The site on Morphogenetic protein from Eubacteriales posed a problem of mixed chemistry: a nonpolar patch of tyrosine, leuine, valine and proline lay among many carboxylates and a few arginines. A binder had to cover that patch without stripping water from charges it could not pair.

Target sequence: MKRSDLLQIAKPILFNTDMVRATLDDQKTSTRRVVKKKYSNTELKMKTDKYGSRLIEIQKDIEGETYGQKQDGGSWHRLRAYIEPKPPYRPGDILYVRETWWRNYYHQYGKYFYRADGEEVQIPVITGGTALHRKADGLKWHPSIHMPKEAARLFLRVTEVRVEPLQDITPQEAYLEGARCTCMTPVPECAGNKDEFIKIWNNTVKKKDLPLYGWDANPWVWVIEFERLVCE

Starting binder, a 119-residue nanobody: DVQLVESGGGLVQAGGSLRLSCAASGFTFEFHMMYWGRQAPGKGREWVSGIGGGGRYTYYADSVKGRFTISRDNAKNTLYLQMNNLKPEDTALYYCARLSGSNRGKPYWGQGTQVTVSS

Folding the sequences together gives this model.
């Protein structure tokens, strides 16, 4: 597909530099995003009926409340209101990855640089008719959230979206998230992959949010599976 | 559907060489890490080597470092394992593998090719 066609339809996704590197290494094929509750007086749970299984945010039970009388002498219980949290992406969605970046204001030598390719940037300069290369002095990497769409180089297709408790992740799935065991080598069955994922997860959650969305809270997560796209 | 078909196994004397091939289809081969694994009789399956989609990342088990070389040809959708200085303990059924997120991260394995190293 042509890059211009992808850009017209692609939705943004933010990866930190390590996750961009894991994706460029063809290791990372999934990402997890917390399911946030909209209301404080609710809980998240799976609902299974004739339409299938799905996650709902439901009002907590009000103990002992009765709303009426059934014709058979039983009591009507209040039907609990619920909403269905929406996933951030759906199967078939095209994504562009926003990554930590820098712009070369001397456009004749290139426009965009990405931290995933290296911590230092060498730019060519011309002094007295001689071409030279130097480090970009005072380089401050721009955060991924500010990366313009035209700077995108990494495109993904969402292949599957599901919901599960965070702690259901396996060591193999942690590897596919981009986590690598520090013990030796990045093999899928290394138990340390999960330990590394736990560190990554908790480091991405604000300290105030750890009781709700940290690893120990075992929150519900969207699991988003994807594949890289060839871009021309 | 994902298919992985191994070939190139056989009987070889110790110190000899073999080259294994794995023909891949049913997925975008160049964007997947690929692995070789092996299983000797009466033993569990072990990882032997791995390679990233672009071929820049490689992994070798300690038992094969310096003797085995993994490579890939993305134009032919083919994974290779060059095995040199073979030892009797290298005798095993050799599998190629690709990971899948939809299977809880469990690999897709090929049917395997037998390598037998005689003394």
């Amino acid at each position: 597909m042509k890059r211009s066609d992808l850009l017209q339809i692609a939705k943004p996704i933010l990866f930190n530099t390590d996750m961009v590197r894991a994706t460029l290494d063809d290791q990372k094929t999934s990402t997890r995003r917390v399911v946030k509750k909209k209301y404080s007086n609710t809980e998240l749970k799976m609902k299974t009926d004739k339409y299938g299984s799905r996650l709902i945010e439901i009002q907590k039970d009000i103990e002992g409340e009765t709303y009426g009388q059934k014709q058979d002498g039983g009591s009507w219980h209040r039907l609990r209101a619920y909403i269905e949290p929406k996933p951030p992406y759906r199967p078939g969605d095209i994504l562009y990855v926003r990554e930590t970046w820098w712009r070369n204001y001397y456009h004749q030598y290139g426009k965009y640089f990405y931290r995933a390719d290296g911590e230092e940037v060498q730019i060519p300069v011309i002094t007295g008719g001689t071409a030279l290369h130097r480090k970009a002095d005072g380089l401050k990497w721009h955060p991924s959230i500010h990366m313009p769409k035209e700077a995108a180089r990494l495109f993904l297709r969402v292949t599957e979206v599901r919901v599960e408790p965070l702690q259901d992740i396996t060591p193999q799935e942690a590897y596919l998230e981009g986590a690598r065991c520090t013990c030796m080598t990045p093999v899928p069955e290394c138990a340390g992959n999960k330990d590394e994922f736990i560190k990554i997860w908790n480091n991405t959650v604000k300290k105030k949010d750890l009781p709700l969305y940290g690893w120990d809270a075992n929150p519900w997560v969207w699991v988003i599976e994807f594949e890289r796209l060839v871009c021309e | 559907d994902v298919q992985l078909v191994e070939s190139g196994g056989g009987l070889v004397q110790a110190g000899g060489s073999l080259r294994l091939s794995c023909a891949a289809s049913g997925f975008t081969f160049e964007f997947h890490m690929m692995y070789w694994g092996r299983q000797a009789p009466g033993k569990g399956r072990e990882w032997v080597s791995g390679i990233g989609g672009g071929g820049r990342y490689t992994y070798y088990a300690d038992s094969v470092k310096g003797r085995f070389t993994i490579s890939r040809d993305n134009a032919k959708n083919t994974l290779y394992l060059q095995m040199n200085n073979l030892k009797p303990e290298d005798t095993a059924l050799y599998y190629c593998a690709r990971l899948s997120g939809s299977n809880r991260g469990k690999p897709y394995w090929g049917q395997g090719t037998q390598v037998t190293v005689s003394s």

Residues were numbered sequentially along each chain, not by an antibody scheme. All structures and binding effects were computed estimates, and none was measured.

In the starting model, binder Tyr35, Trp47, Tyr57, Tyr59 and Leu99 gathered around the target's Thr185–Glu189 loop, while binder Arg104 formed salt bridges with target Glu164 and Glu173. Each round made one mutation in the current lead, initially this design.

Round 1. In the modelled complex, p.Ser100Leu bound far less favorably than the current lead. Ser100, in the binder's CDR3, had only grazed target Leu176, and the variant could not be placed reliably. A leucine pair might have seemed attractive, but there was perhaps no room for the larger side chain.

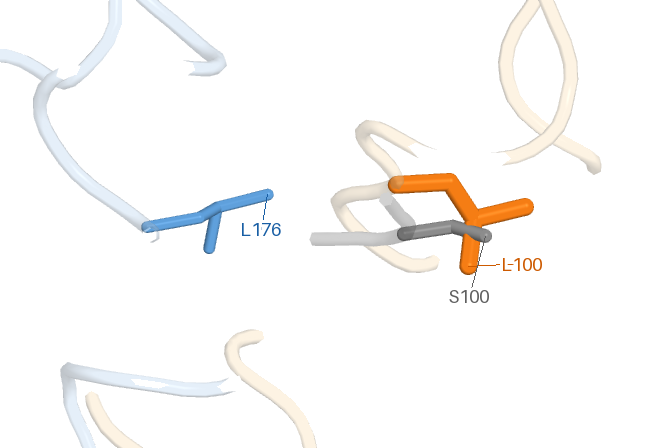
The p.Ser100Leu site beside target Leu176, with the old side chain gray, the new one orange and target residues blue. In every panel, a dashed line is a polar contact in that particular model; some don't hold up in repeat predictions, and the text doesn't count them.

Round 2. I called p.Gly53Ala a heavy loser for predicted binding. The backbone of CDR2 Gly53 had hydrogen-bonded to target Asp26; with alanine, no dependable arrangement emerged. Even a methyl group may have obstructed that close approach or disfavored the loop shape behind it.

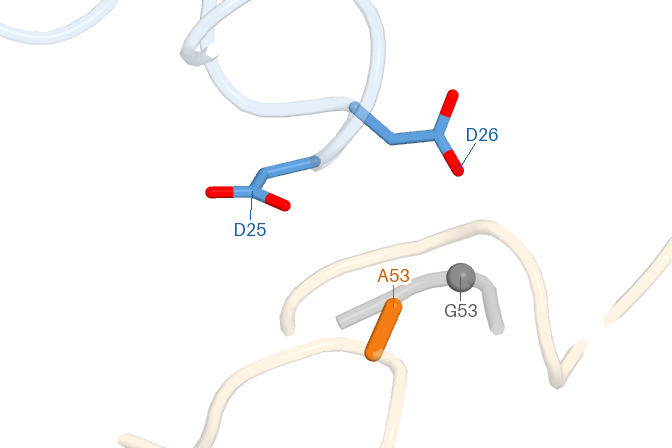
The p.Gly53Ala site with target Asp25 and Asp26.

Round 3. Outcome for p.Met33Ile: binder predicted to be much looser than the current lead. CDR1 Met33 had rested against target Asp26, Gln27 and Tyr175, whereas the variant's position was uncertain. Isoleucine branches next to the backbone and probably could not follow the path of slender, flexible methionine.

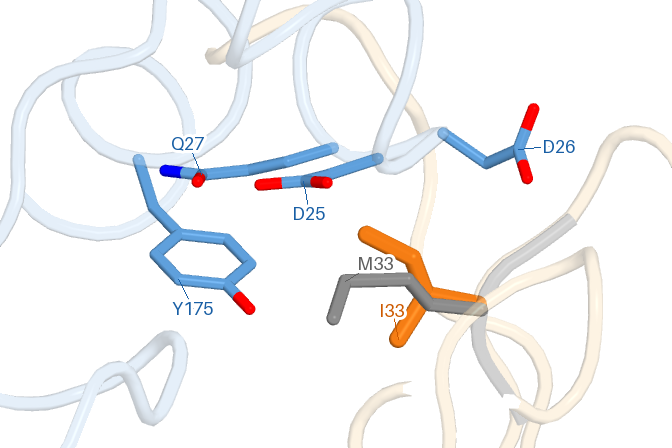
The p.Met33Ile variant laid onto the earlier pose, with target Asp25, Asp26, Gln27 and Tyr175.

Round 4. In the prediction, p.Ser102Arg appeared to leave binding about the same. CDR3 Ser102 had made a backbone hydrogen bond to target Glu225. Arginine merely brushed target Glu160 and Glu225, and binder Met33 lost its packing against target Asp26. Placing a positive charge near acids had produced no salt bridge, and serine stayed.

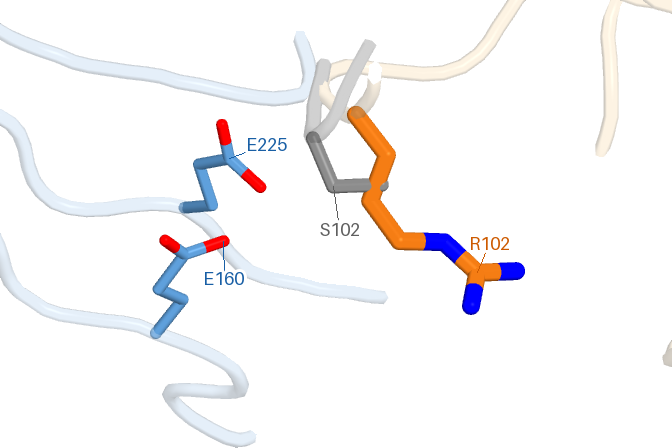
The p.Ser102Arg site with target Glu160 and Glu225.

Round 5. With p.Gly54His in the binder, affinity was expected to rise. This CDR2 position made only glancing contact with target Asp26 before and after, but binder Met33 gained packing against target Asp25. The histidine's own contacts did not explain the gain, which may have come from a small shift in the neighboring loops. This variant became the current lead.

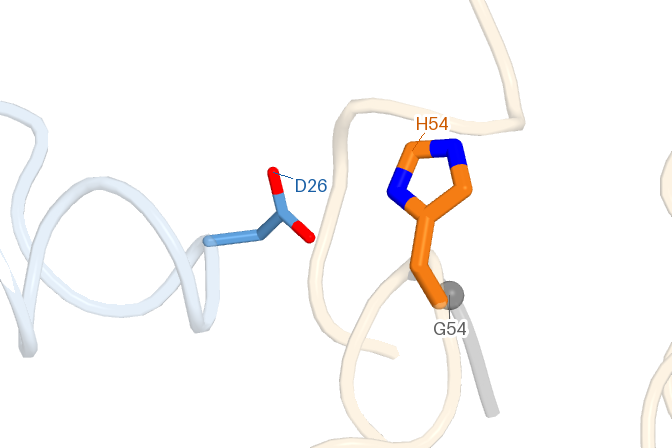
The p.Gly54His site with target Asp26.

Round 6. The p.Gly105Thr variant was one to drop, predicted to bind worse than the current lead. CDR3 Gly105 had skimmed target Gln172, Glu173 and Leu176, and threonine left the binding mode unresolved. A branched side chain may have crowded this target helix or strained the binder's loop.

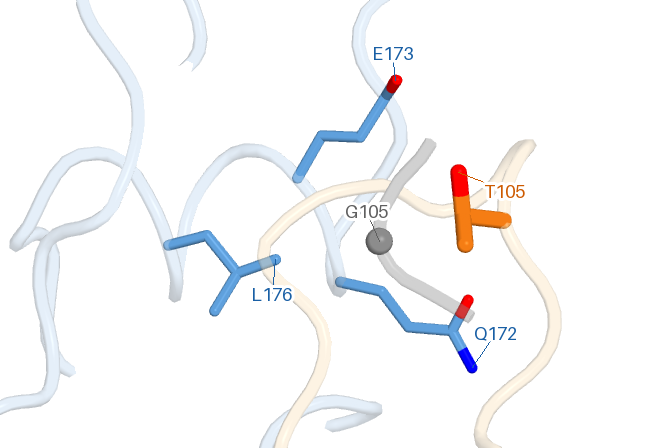
The p.Gly105Thr variant laid onto the earlier pose, with target Gln172, Glu173 and Leu176.

Round 7. Modelled with the target, p.Leu99Phe bound far less favorably than the current lead. CDR3 Leu99 had nestled among target Tyr175, Leu176 and Pro188; the variant found no convincing fit. Phenylalanine is also hydrophobic, so the likely difficulty was the size and flatness of its ring.

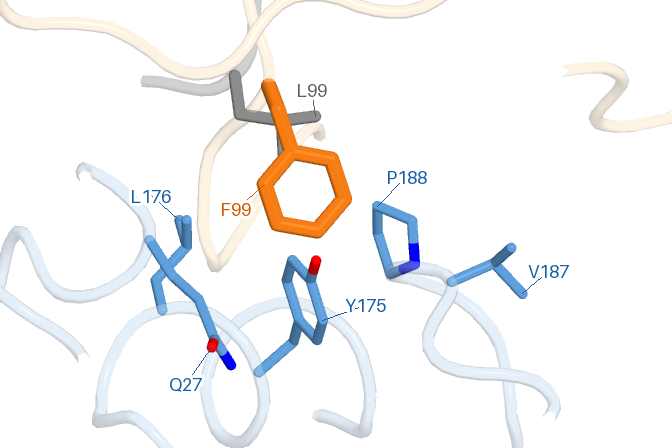
The p.Leu99Phe variant laid onto the earlier pose, with target Tyr175, Leu176 and Pro188.

Round 8. I rated p.Lys106Gly a loser by a wide margin in computed binding. CDR3 Lys106 had held no persistent contact with the target, yet the variant could not be docked with confidence. Contacts offered no explanation, though a second consecutive glycine may have made the loop too mobile.

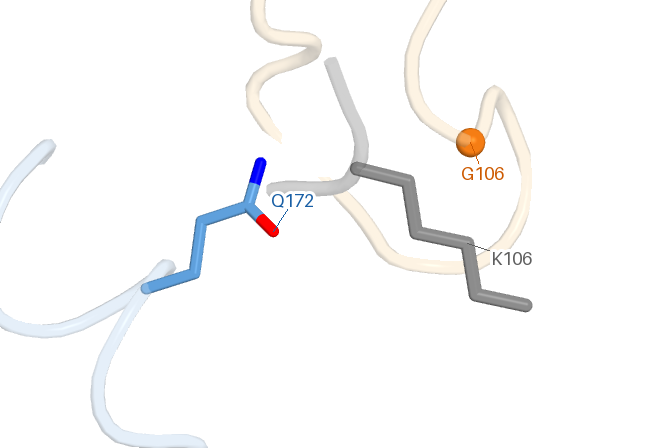
The p.Lys106Gly site with target Gln172.

Round 9. Outcome for p.Gly52Arg: binder modelled as far looser than the current lead. CDR2 Gly52 had lightly touched target Asp25 and Asp26, and arginine gave no trustworthy complex. Its charge suited those acids in principle, but its bulk probably could not be accommodated.

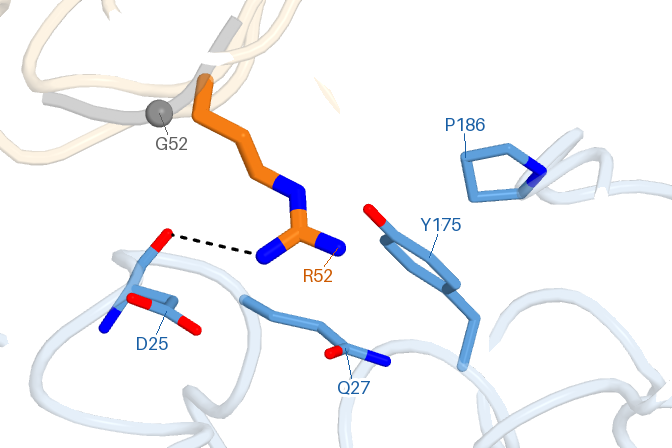
The p.Gly52Arg site with target Asp25, Gln27, Tyr175 and Pro186.

Round 10. In the model, p.Gly52Ala appeared to impair binding. Alanine grazed target Asp25 and Asp26 as glycine had. Binder His54 gained a hydrogen bond to target Asp25, but binder Met33 lost its packing against both aspartates. Together with the larger loss for arginine, this suggested a tight space where even a methyl disturbed the neighbors. Glycine was retained.

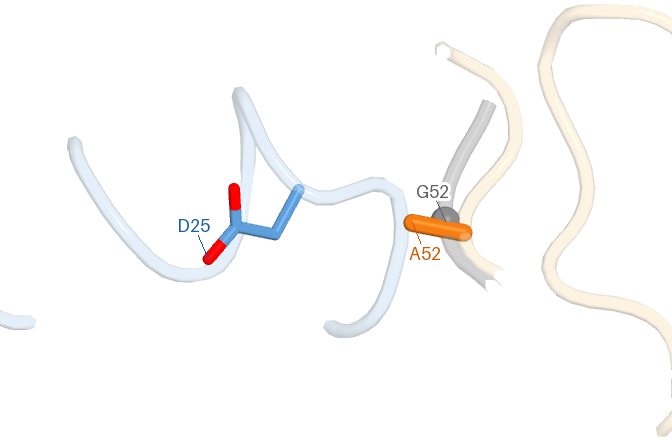
The p.Gly52Ala site with target Asp25.

Round 11. With the binder carrying p.Gly105Asn, predicted affinity fell steeply. Glycine's light contacts with target Gln172, Glu173 and Leu176 gave way to an ill-defined complex. Asparagine can adopt some backbone angles typical of glycine, so the absence of a side chain may itself have mattered.

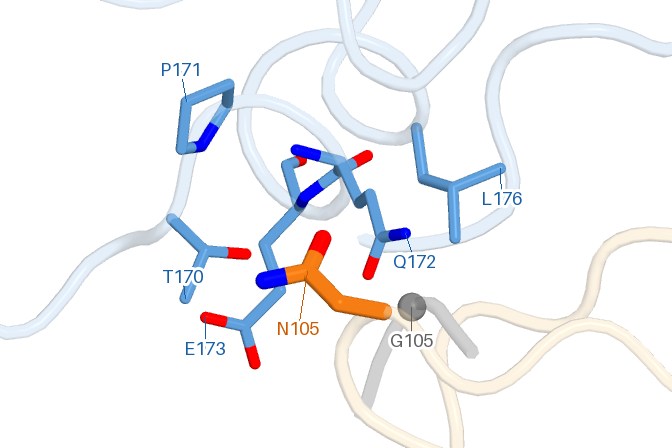
The p.Gly105Asn variant laid onto the earlier pose, with target Thr170, Gln172, Glu173 and Leu176.

Round 12. The p.Phe31Val variant was a keeper, predicted to bind better. CDR1 Phe31 had lain against target Arg228, Leu229 and Val230, whereas valine met target Glu227 and Arg228. Binder Glu30 now packed against target Val230, and binder His54 hydrogen-bonded to target Arg228. The smaller side chain plausibly let its neighbors settle closer. The current lead became p.Phe31Val/p.Gly54His.

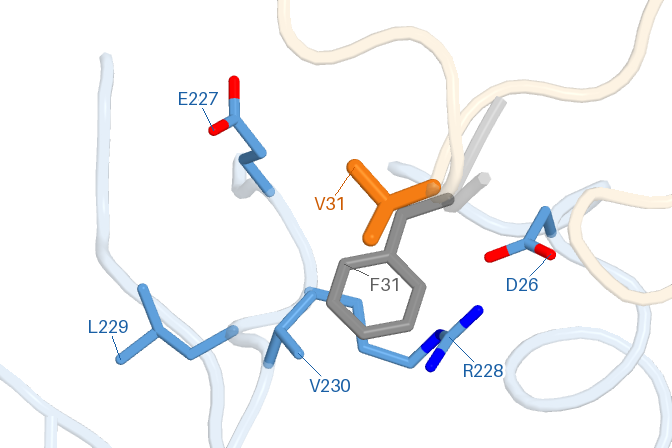
The p.Phe31Val site with target Glu227, Arg228, Leu229 and Val230.

Round 13. In the computed complex, p.Gly105Asn, now on the Val31 background, bound far less favorably than the current lead. Asparagine kept none of glycine's faint contacts with the target helix, and binder Arg104 lost its backbone hydrogen bond to target Thr170. The glycine thus seemed to help position the adjacent arginine.

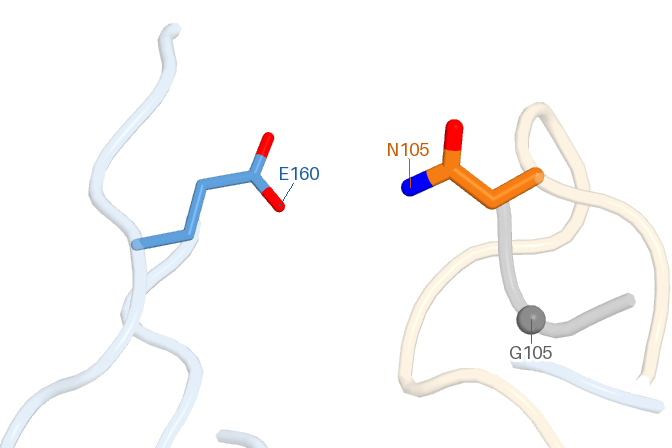
The p.Gly105Asn site with target Glu160, the old binder laid onto the new pose.

Round 14. I judged p.Val31Arg a severe loser for predicted binding. Binder Val31 had packed against target Glu227 and Arg228; with arginine, the binder had no well-supported placement. Any attraction to the glutamate was perhaps outweighed by the added length and by repulsion from the target's arginine.

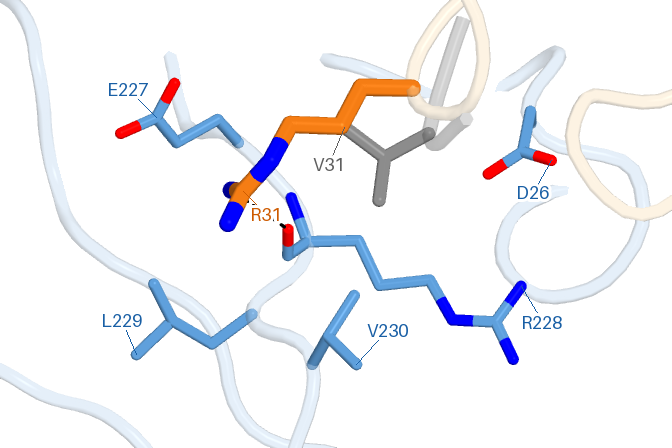
The p.Val31Arg site with target Asp26, Glu227, Arg228 and Val230.

Round 15. Outcome for p.Tyr57Phe: binder predicted to be tighter than the current lead. By this stage, CDR2 Tyr57 lay against target Asp25 and Arg180. Phenylalanine kept both contacts and added target Pro186. Binder Arg56 gained packing against target Asp25, while binder Met33 lost it. Removing the hydroxyl may have eased the ring's approach to the nonpolar proline. The mutation was carried forward.

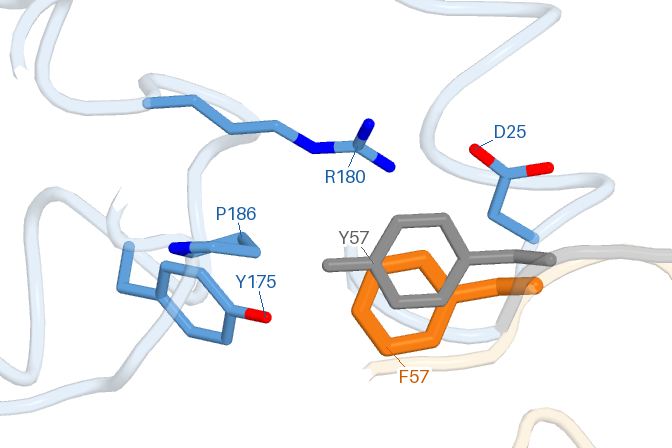
The p.Tyr57Phe site with target Asp25, Tyr175, Arg180 and Pro186.

Round 16. As modelled, p.Gly105Arg appeared to impair binding greatly. Of glycine's neighbors on the target helix, arginine brushed only Gln172. Over in CDR2, binder Arg56 lost its packing against target Leu24 and Asp25 and its salt bridge to the latter, suggesting that the bulky substitution had shifted the whole binder.

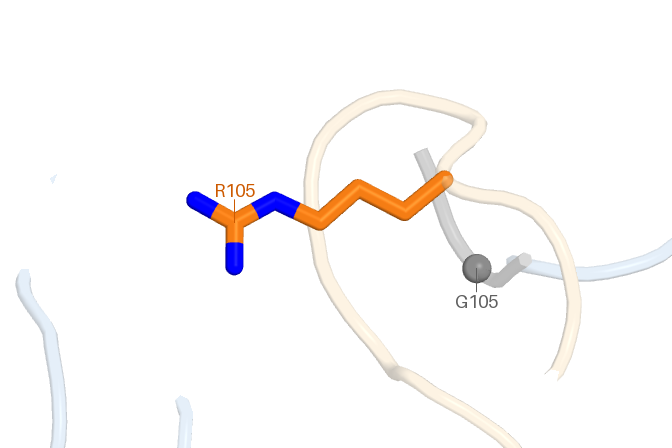
The p.Gly105Arg site, with the old binder laid onto the new pose.

The best design overall was p.Phe31Val/p.Gly54His/p.Tyr57Phe. Its predicted binding was far better than that of the start, although confidence in the interface was only moderate.

Final sequence: DVQLVESGGGLVQAGGSLRLSCAASGFTFEVHMMYWGRQAPGKGREWVSGIGGHGRFTYYADSVKGRFTISRDNAKNTLYLQMNNLKPEDTALYYCARLSGSNRGKPYWGQGTQVTVSS

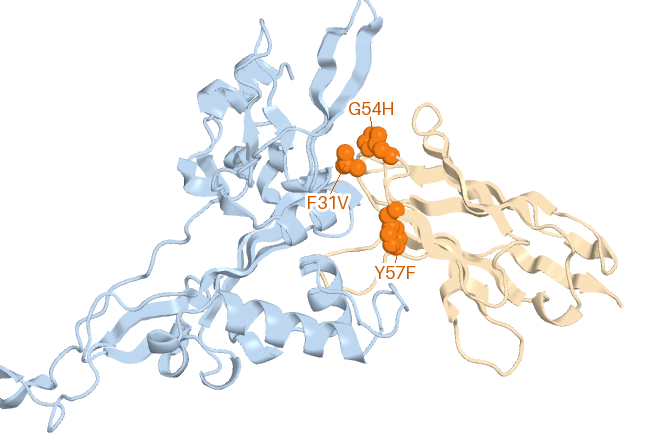
The whole final complex, with the target pale blue, the binder pale orange and the side chains of p.Phe31Val/p.Gly54His/p.Tyr57Phe as orange spheres.

For this target, the predictions favored a closely fitted nonpolar center. Binder Leu99 covered target Tyr175, Leu176 and Pro188, and flexible binder Met33 spanned target Asp26, Gln27 and Tyr175. The binder's aromatic Tyr35, Trp47, Phe57 and Tyr59 lined the target's Pro186–Glu189 stretch, with phenylalanine preferred over tyrosine at 57. Binder arginines paired with the surrounding acids, Arg56 with target Asp25 and Arg104 with target Glu164 and Glu173, though neither arginine was varied.

Elsewhere on the binder, the predictions favored compact valine at 31, histidine over glycine at 54, and glycine at 52, 53 and 105. They argued against adding side chains at those glycines, isoleucine at 33, extra bulk at 99 or 100, and glycine at 106. Nearby target acids were not reason enough to add arginine, which gave no predicted gain at binder position 102 and large losses at 31, 52 and 105.